# Minibinder mutations against a bacterial four helix bundle protein

The target is a bacterial four helix bundle protein.

Target sequence: MAGEQSHRDLIAWQEAMNLVEAVYRVTSIFPKEEAFGLIAQMRRAAISIPSNIAEGAARNSSREFFQYLGVATASMAELETQLELAERLKILAKDTDILVRVRRVGRLVNSLRNSFRRGSSSL

Starting binder sequence: SKKKKSSDELDEEAVKFLRQAIEKMKAKADPKDKSKIDAAIRALEEGDDEKMLEAVKFVSQYNLNVFQLVYLYADGDYDDFLEVVELYLSQ

Folding the sequences together gives this model.
Amino acid sequence: MAGEQSHRDLIAWQEAMNLVEAVYRVTSIFPKEEAFGLIAQMRRAAISIPSNIAEGAARNSSREFFQYLGVATASMAELETQLELAERLKILAKDTDILVRVRRVGRLVNSLRNSFRRGSSSL
Amino acid sequence: SKKKKSSDELDEEAVKFLRQAIEKMKAKADPKDKSKIDAAIRALEEGDDEKMLEAVKFVSQYNLNVFQLVYLYADGDYDDFLEVVELYLSQ
Repeated sequence: MAGEQSHRDLIAWQEAMNLVEAVYRVTSIFPKEEAFGLIAQMRRAAISIPSNIAEGAARNSSREFFQYLGVATASMAELETQLELAERLKILAKDTDILVRVRRVGRLVNSLRNSFRRGSSSL
Repeated sequence: SKKKKSSDELDEEAVKFLRQAIEKMKAKADPKDKSKIDAAIRALEEGDDEKMLEAVKFVSQYNLNVFQLVYLYADGDYDDFLEVVELYLSQ
């Protein structure tokens, strides 16, 4: 597909970047004890999402893009798990906007990945 | 969620939004590409399998957001389609 500027046009990448910003804002008020725990892990998982979308988009292969989107999907699941854990520990307020955003970005990334699924896509 | 649309109503709504998305893509396209984008619009509206395949191939090379939208529409994933198209048109 196209080069670096193509990933910047992708809705999935743009929303993933917005999610990273939201994760940084939310984790900025987490207890300092989590600096090397949940804060670090959640920020790393969040950054991985747009990073893998961008790397996949830079490839010239639908198969490779599908694989990089798979890594992004895995990082979405990790981040969602960490957010749910933070909610259960009462570090994160219940029913926050960020959980809704994570799930929306997850659907965006997954639907983009499925559009490249070999063997199941006839288009 | 308080009322369900029929499949005909969802299809009509999705076609209107898909056309808007393709028109947005056309507005930003190089002039040399506009006739191919018009052909893609016609292929989607006519339902011609060969023209549809060519349109999808062109769109995937030109605009991945619109390619994703065409895929979601063709697969009948109207809930996901509407979410993605709303984001695309809002930018």

All structures and effects on binding described here are computed predictions, not measurements.

## Helices 4 and 5 opposite target I11

Trial 1 introduces S60N/L87Y into the starting binder and comes out far behind in the prediction. Binder L87, in helix 5, originally rests against target I11, E15 and L108, while S60, in helix 3, has no persistent contact. The mutant cannot be placed reliably on the target. Tyrosine may be too bulky for the leucine's site, but the two mutations are not separated.

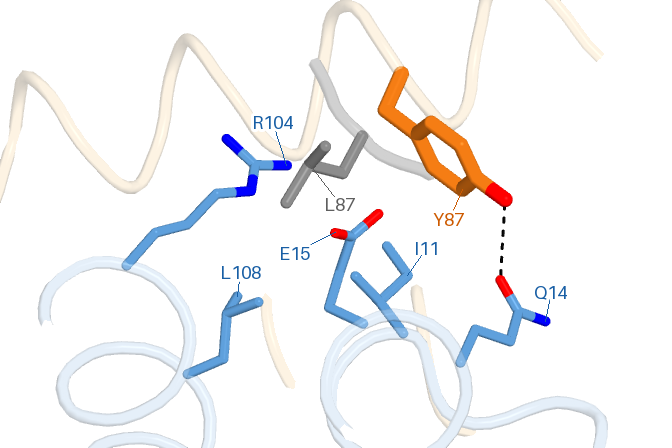
L87Y with target I11, Q14, E15, R104 and L108, showing the old side chain in gray, the new one in orange and target residues in blue. These views use one predicted model apiece and draw its polar contacts as dashes; the discussion ignores those that don't recur across predictions.

In trial 2, N65I is expected to hurt binding severely. Binder N65, in helix 4, hydrogen-bonds to the backbone of target D9 and I11 and lies against I11. With isoleucine, no dependable binding arrangement emerges. A hydrocarbon side chain cannot replace the amide's hydrogen bonds, so the likely cause is loss of a polar anchor on the target backbone.

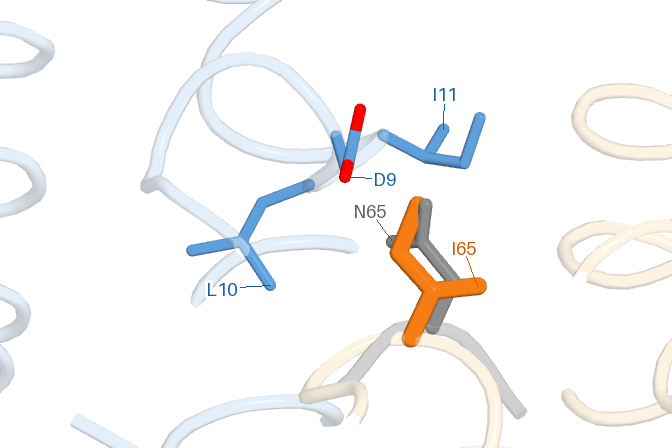
N65I with target D9, L10 and I11.

Trial 3, Q61I/Q91L, is predicted to weaken binding. Binder Q61, in helix 3, has no lasting contact beforehand, whereas Q91, at the chain's end, hydrogen-bonds to target Q14. Leucine's side chain cannot supply that bond. The mutant's placement is uncertain, however, so neither new contacts nor individual effects can be assigned.

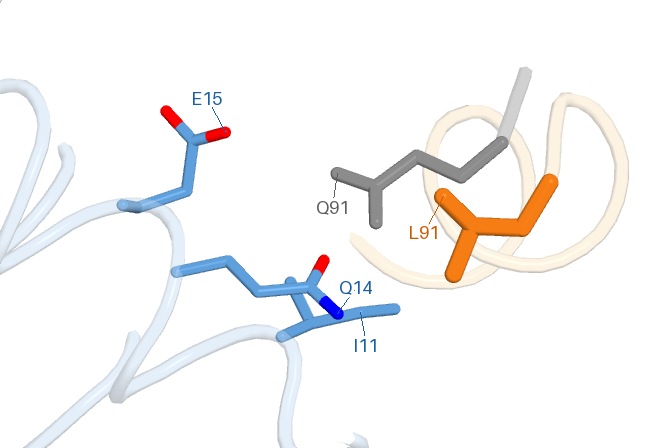
Q91L with target I11, Q14 and E15.

With F67G/L87K, trial 4 comes out far ahead in the prediction and becomes the best design so far. Binder K87 retains the leucine's contacts with target I11 and E15, gives up L108 and adds a salt bridge to E15. Lysine plausibly suits this site because its hydrocarbon stem can cover I11 while its charged tip meets the acid.

In helix 4, G67 abandons the phenylalanine's contacts with target S115 and F116. The binder shifts, bringing its V56 against S115 and its S60 against F116. The S60 backbone also bonds to target Q5, while binder Q91 loses its bond to Q14. Removing the ring may let helix 3 approach, but either mutation could drive the gain.

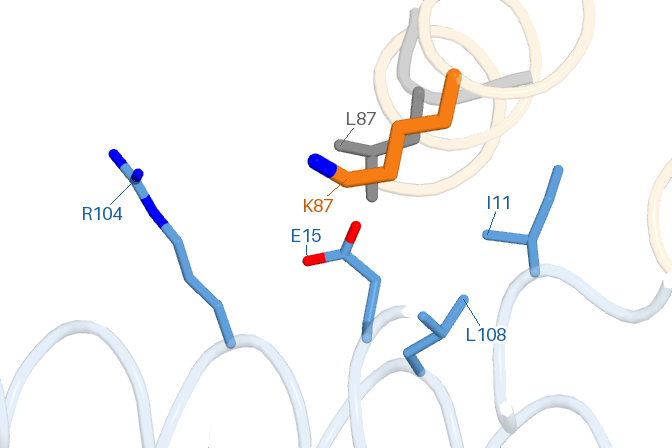
L87K with target I11, E15, R104 and L108.

## The junction of helices 3 and 4

Trial 5 adds S60Y to the F67G/L87K design and is expected to hurt binding. Binder S60 lies against target F116, with a backbone hydrogen bond to Q5. The tyrosine instead bonds to target S111 and contacts S115 as the binder changes position. New contacts form along helix 4, but binder V56 leaves S115, and the backbones of Q61 and L64 lose their bonds to Q5. The large ring apparently forces a less favorable fit.

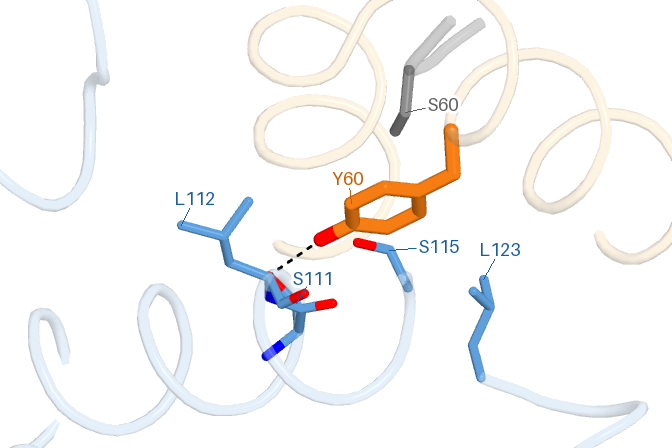
S60Y with target S111, L112, S115 and L123, the old binder being superimposed on the new pose.

L64P, in trial 6, is predicted to strengthen binding and is carried forward. Binder L64, near the start of helix 4, touches target Q5, L10, F65 and F116, and its backbone bonds to Q5. Proline retains only the L10 and F116 contacts. Binder S60 and Q61 also lose their backbone bonds to Q5, but S60 gains hydrogen bonds to the side chain and backbone of target S115. Proline is often tolerated in a helix's first turn, and its compact, rigid ring may help seat this junction.

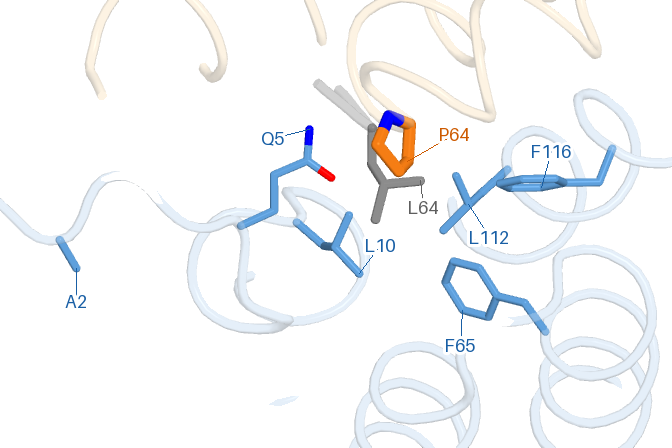
L64P with target A2, Q5, L10, F65, L112 and F116.

## Helix 5 and the binder's periphery

Trial 7 makes K87R/Q91K, which falls behind the best design so far in the prediction. Binder R87 preserves the lysine's contacts with target I11 and E15, including the salt bridge, and adds a hydrogen bond to Q14. Binder Q91 had been bonding to the backbone of target D9, which K91 only grazes. That loss could explain the decline, although a cost from the larger arginine cannot be excluded.

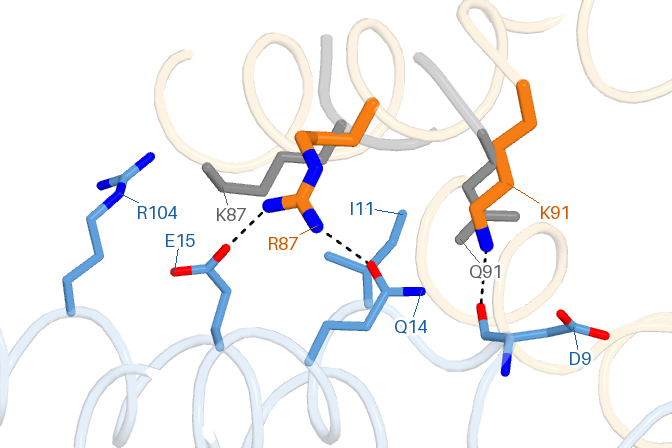
K87R/Q91K with target D9, I11, Q14, E15 and R104.

In trial 8, E50D leaves predicted binding essentially unchanged and is not retained. Neither acid makes sustained contact with the target from this position in binder helix 3. Shortening the side chain while preserving its charge seems to give the interface little to respond to.

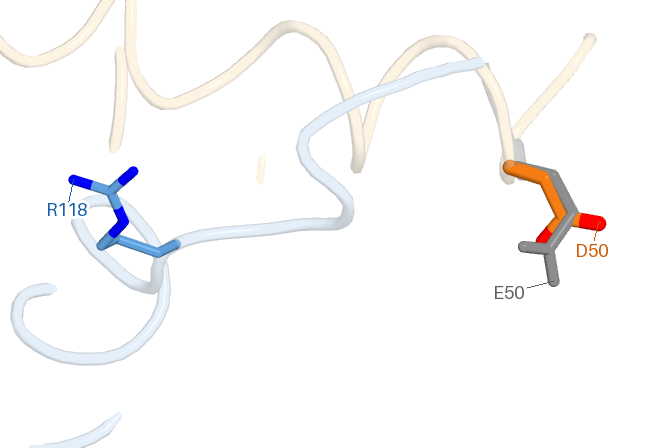
E50D with target R118.

A55G/E83L is expected to help in trial 9, and both mutations join the best design so far. Binder position 55, in helix 3, stays clear of the target as either alanine or glycine. In helix 5, binder E83 lies against target R104 and forms a salt bridge with it, whereas L83 keeps only the packing. Leucine may cover the arginine's hydrocarbon stem well without the cost of stripping water from an acid. An indirect effect of G55 is also possible, but the pair improves despite losing the salt bridge.

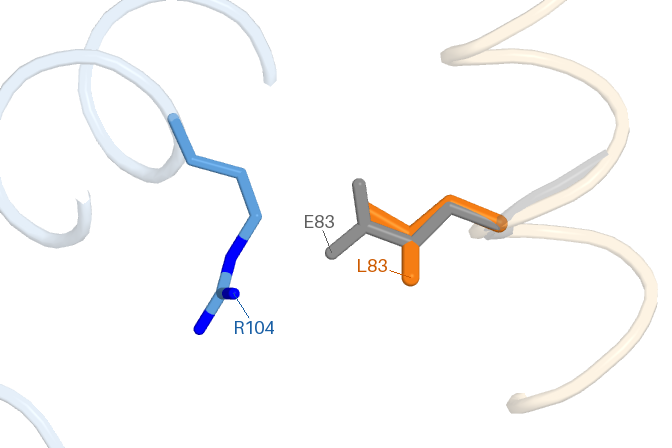
E83L with target R104.

Trial 10, L72S/L83R, is predicted to weaken binding greatly. Binder L72, in helix 4, sits against target S111, which the smaller serine scarcely reaches. Binder R83 maintains the leucine's contact with target R104 but brings a positive charge close to R107. Both reduced packing and charge repulsion are plausible costs, and their shares are unknown.

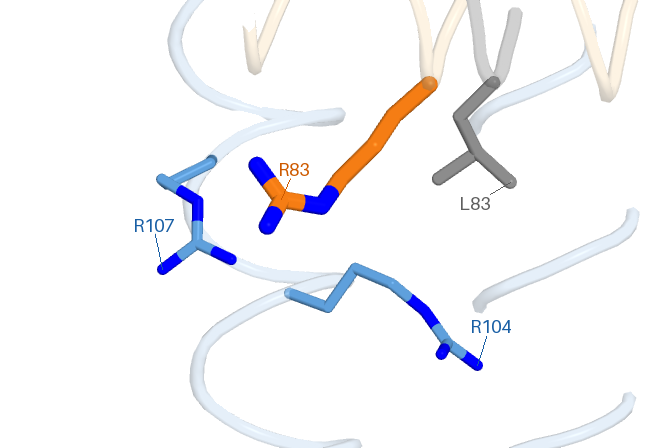
L83R with target R104 and R107.

## Helix 3 and the flanking surfaces

Q61N alone comes out behind in the prediction for trial 11. Binder Q61 only brushes target M1, A2, S62 and F116, and asparagine retains faint contact with S62 and F116. Next door, binder S60 loses its packing and hydrogen bond with the target S115 side chain, although binder N65 gains contact with target L10 and binder L83 with target L108. The longer glutamine may matter through the positioning of its neighbor.

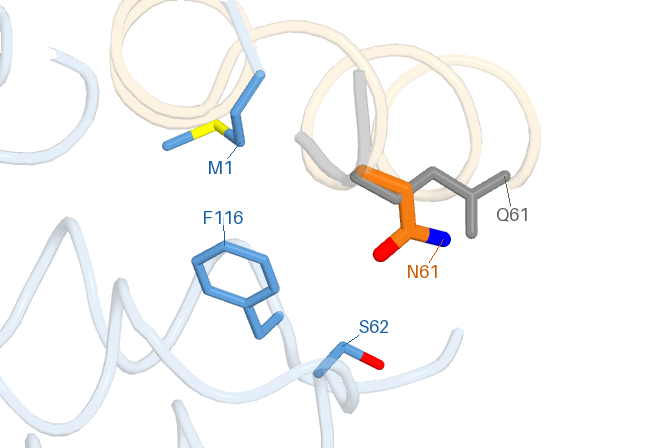
Q61N with target M1, S62 and F116.

Trial 12 introduces V70A, with no appreciable change in predicted binding, so valine stays. Although it belongs to binder helix 4, this position has no regular contact with the target in either form. Trimming it evidently removes nothing the modelled interface depends on.

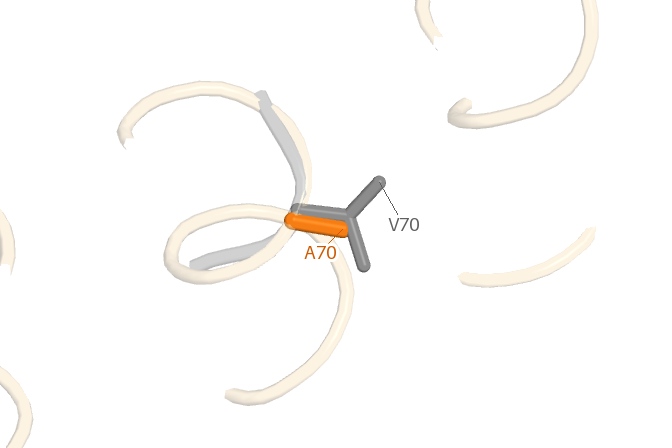
V70A, with no target residue near enough to be drawn.

The S60N/D80E pair of trial 13 is expected to hurt binding. Binder N60 reproduces the serine's hydrogen bonds to target S115 and its packing against S115 and F116. In helix 5, binder E80 keeps the aspartate's salt bridge to target R107 and also reaches L108, as does binder L83. The only contact lost is between binder Y88 and target I11, so the contacts offer no clear explanation for the decline.

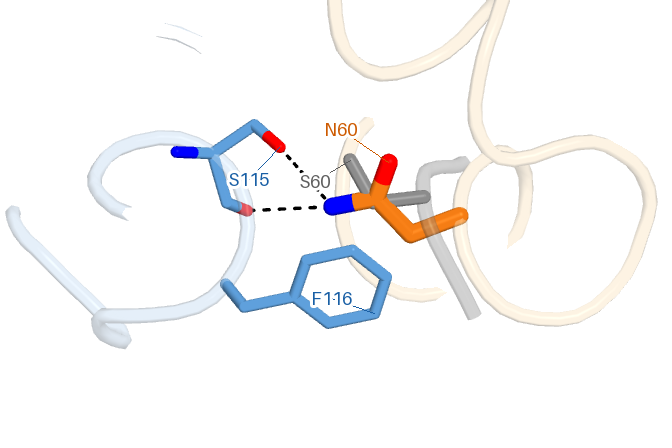
S60N with target S115 and F116.

## Helix 4 and its neighbors

Trial 14 combines Y62T/N65K and lands far behind in the prediction. At the end of binder helix 3, threonine gives up only the tyrosine's glancing contact with target M1. K65, however, loses the asparagine's hydrogen bonds to the backbone of target D9 and I11, and merely skims D9 and L10. Despite new packing elsewhere, bonds from binder Y71 to target N114 and from binder Q91 to target D9 also disappear. Together with N65I, this suggests that the site needs asparagine's short amide, with polarity alone being insufficient.

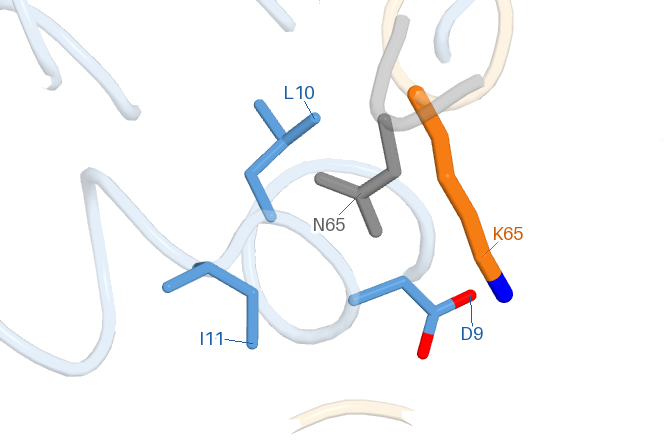
N65K with target D9, L10 and I11.

In trial 15, Q61N/L83T is predicted to weaken binding. Binder N61 now hydrogen-bonds to target S62, where glutamine made only light contact, but the shorter T83 has little of the leucine's contact with target R104. Binder S60 again loses packing against target S115, and binder Y88 leaves target I11. Since Q61N is unfavorable by itself, the result does not establish a separate penalty for threonine.

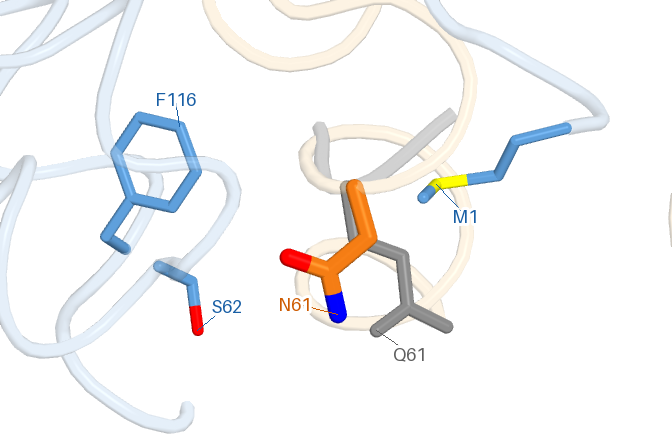
Q61N with target M1, S62 and F116.

I22L/Y71H, in trial 16, also trails the best design so far in the prediction. Binder position 22, in helix 1, is away from the interface before and after. In helix 4, H71 still lies against target S111, N114 and S115 but lacks the tyrosine's hydrogen bond to N114. Binder V56, D80 and Y88 lose packing contacts too, while P64 and N65 gain some. Histidine's shorter reach is a reasonable explanation, though I22L could disturb the binder's own fold.

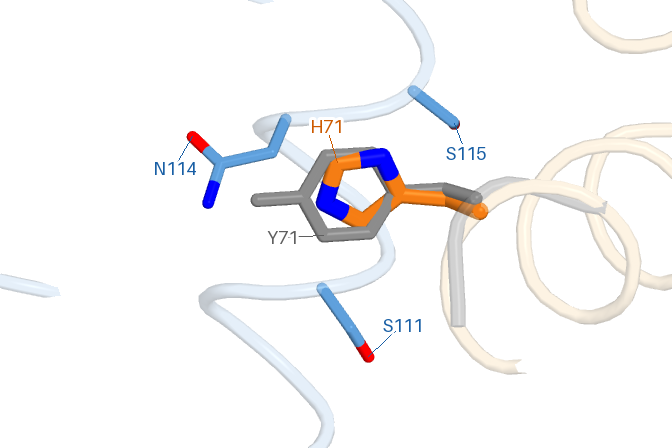
Y71H with target S111, N114 and S115.

Trial 17 makes Y62S/Q68I, which is expected to hurt binding. Binder S62 loses the tyrosine's slight contact with target M1. In helix 4, binder Q68 hydrogen-bonds to target S111 and the L108 backbone while lying against S111 and L112, but isoleucine keeps only the L112 contact. Binder S60 also loses its bonds to target S115, although K57 and Q61 form new ones nearby. Loss of the glutamine's polar contacts is the likelier cause, but it is not tested alone.

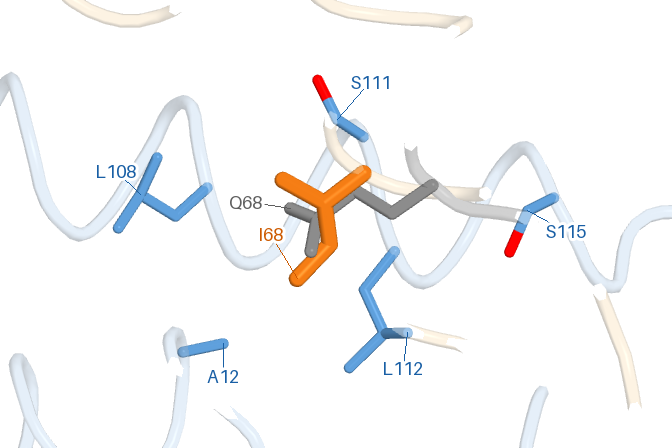
Q68I with target A12, L108, S111, L112 and S115.

## The resulting design and the target's preferences

The best design overall is that of trial 9, carrying A55G/L64P/F67G/E83L/L87K. It comes out far ahead of the starting binder in the prediction, and its interface is modelled with confidence.

Final binder sequence: SKKKKSSDELDEEAVKFLRQAIEKMKAKADPKDKSKIDAAIRALEEGDDEKMLEGVKFVSQYNPNVGQLVYLYADGDYDDFLLVVEKYLSQ

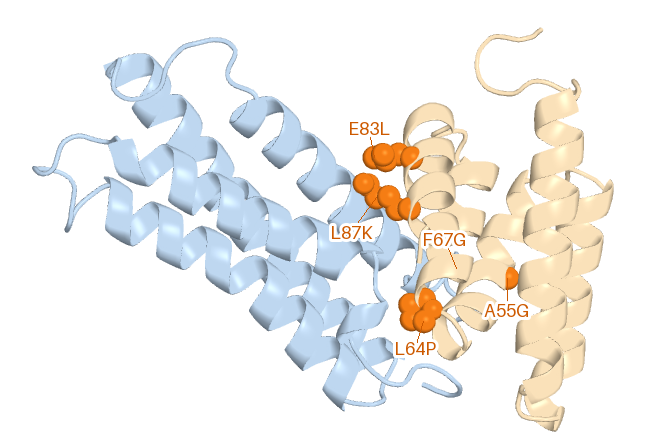
The final complex, with the target in pale blue, the binder in pale orange and side chains that differ from the start as orange spheres.

The predictions favor an interface centered on binder helix 4, with amides that satisfy the target's backbone. Binder N65 at target D9 and I11 has the clearest support. Binder Q68 plays a similar role at target L108 and S111, while binder Y71 bonds to target N114 and binder L72 covers target S111.

Near target S115 and F116, the predictions favor compact binder residues: serine at 60, proline at 64 and, with less certainty, glycine at 67. Glutamine is preferred to asparagine at 61. Along binder helix 5, the favored arrangement puts D80 opposite target R107, a nonpolar L83 against target R104, and K87 across target I11 and E15. Binder Y88 adds cover for I11, and Q91 bonds to the target D9 backbone.

The predictions argue against replacing N65, placing a bulky ring at 60 or shortening Q61. Paired mutations also suggest avoiding positive charge at 83, tyrosine at 87, a small residue at 72 and loss of the hydrogen bonds at 68, 71 and 91. Conservative changes at binder positions 50 and 70 make little predicted difference.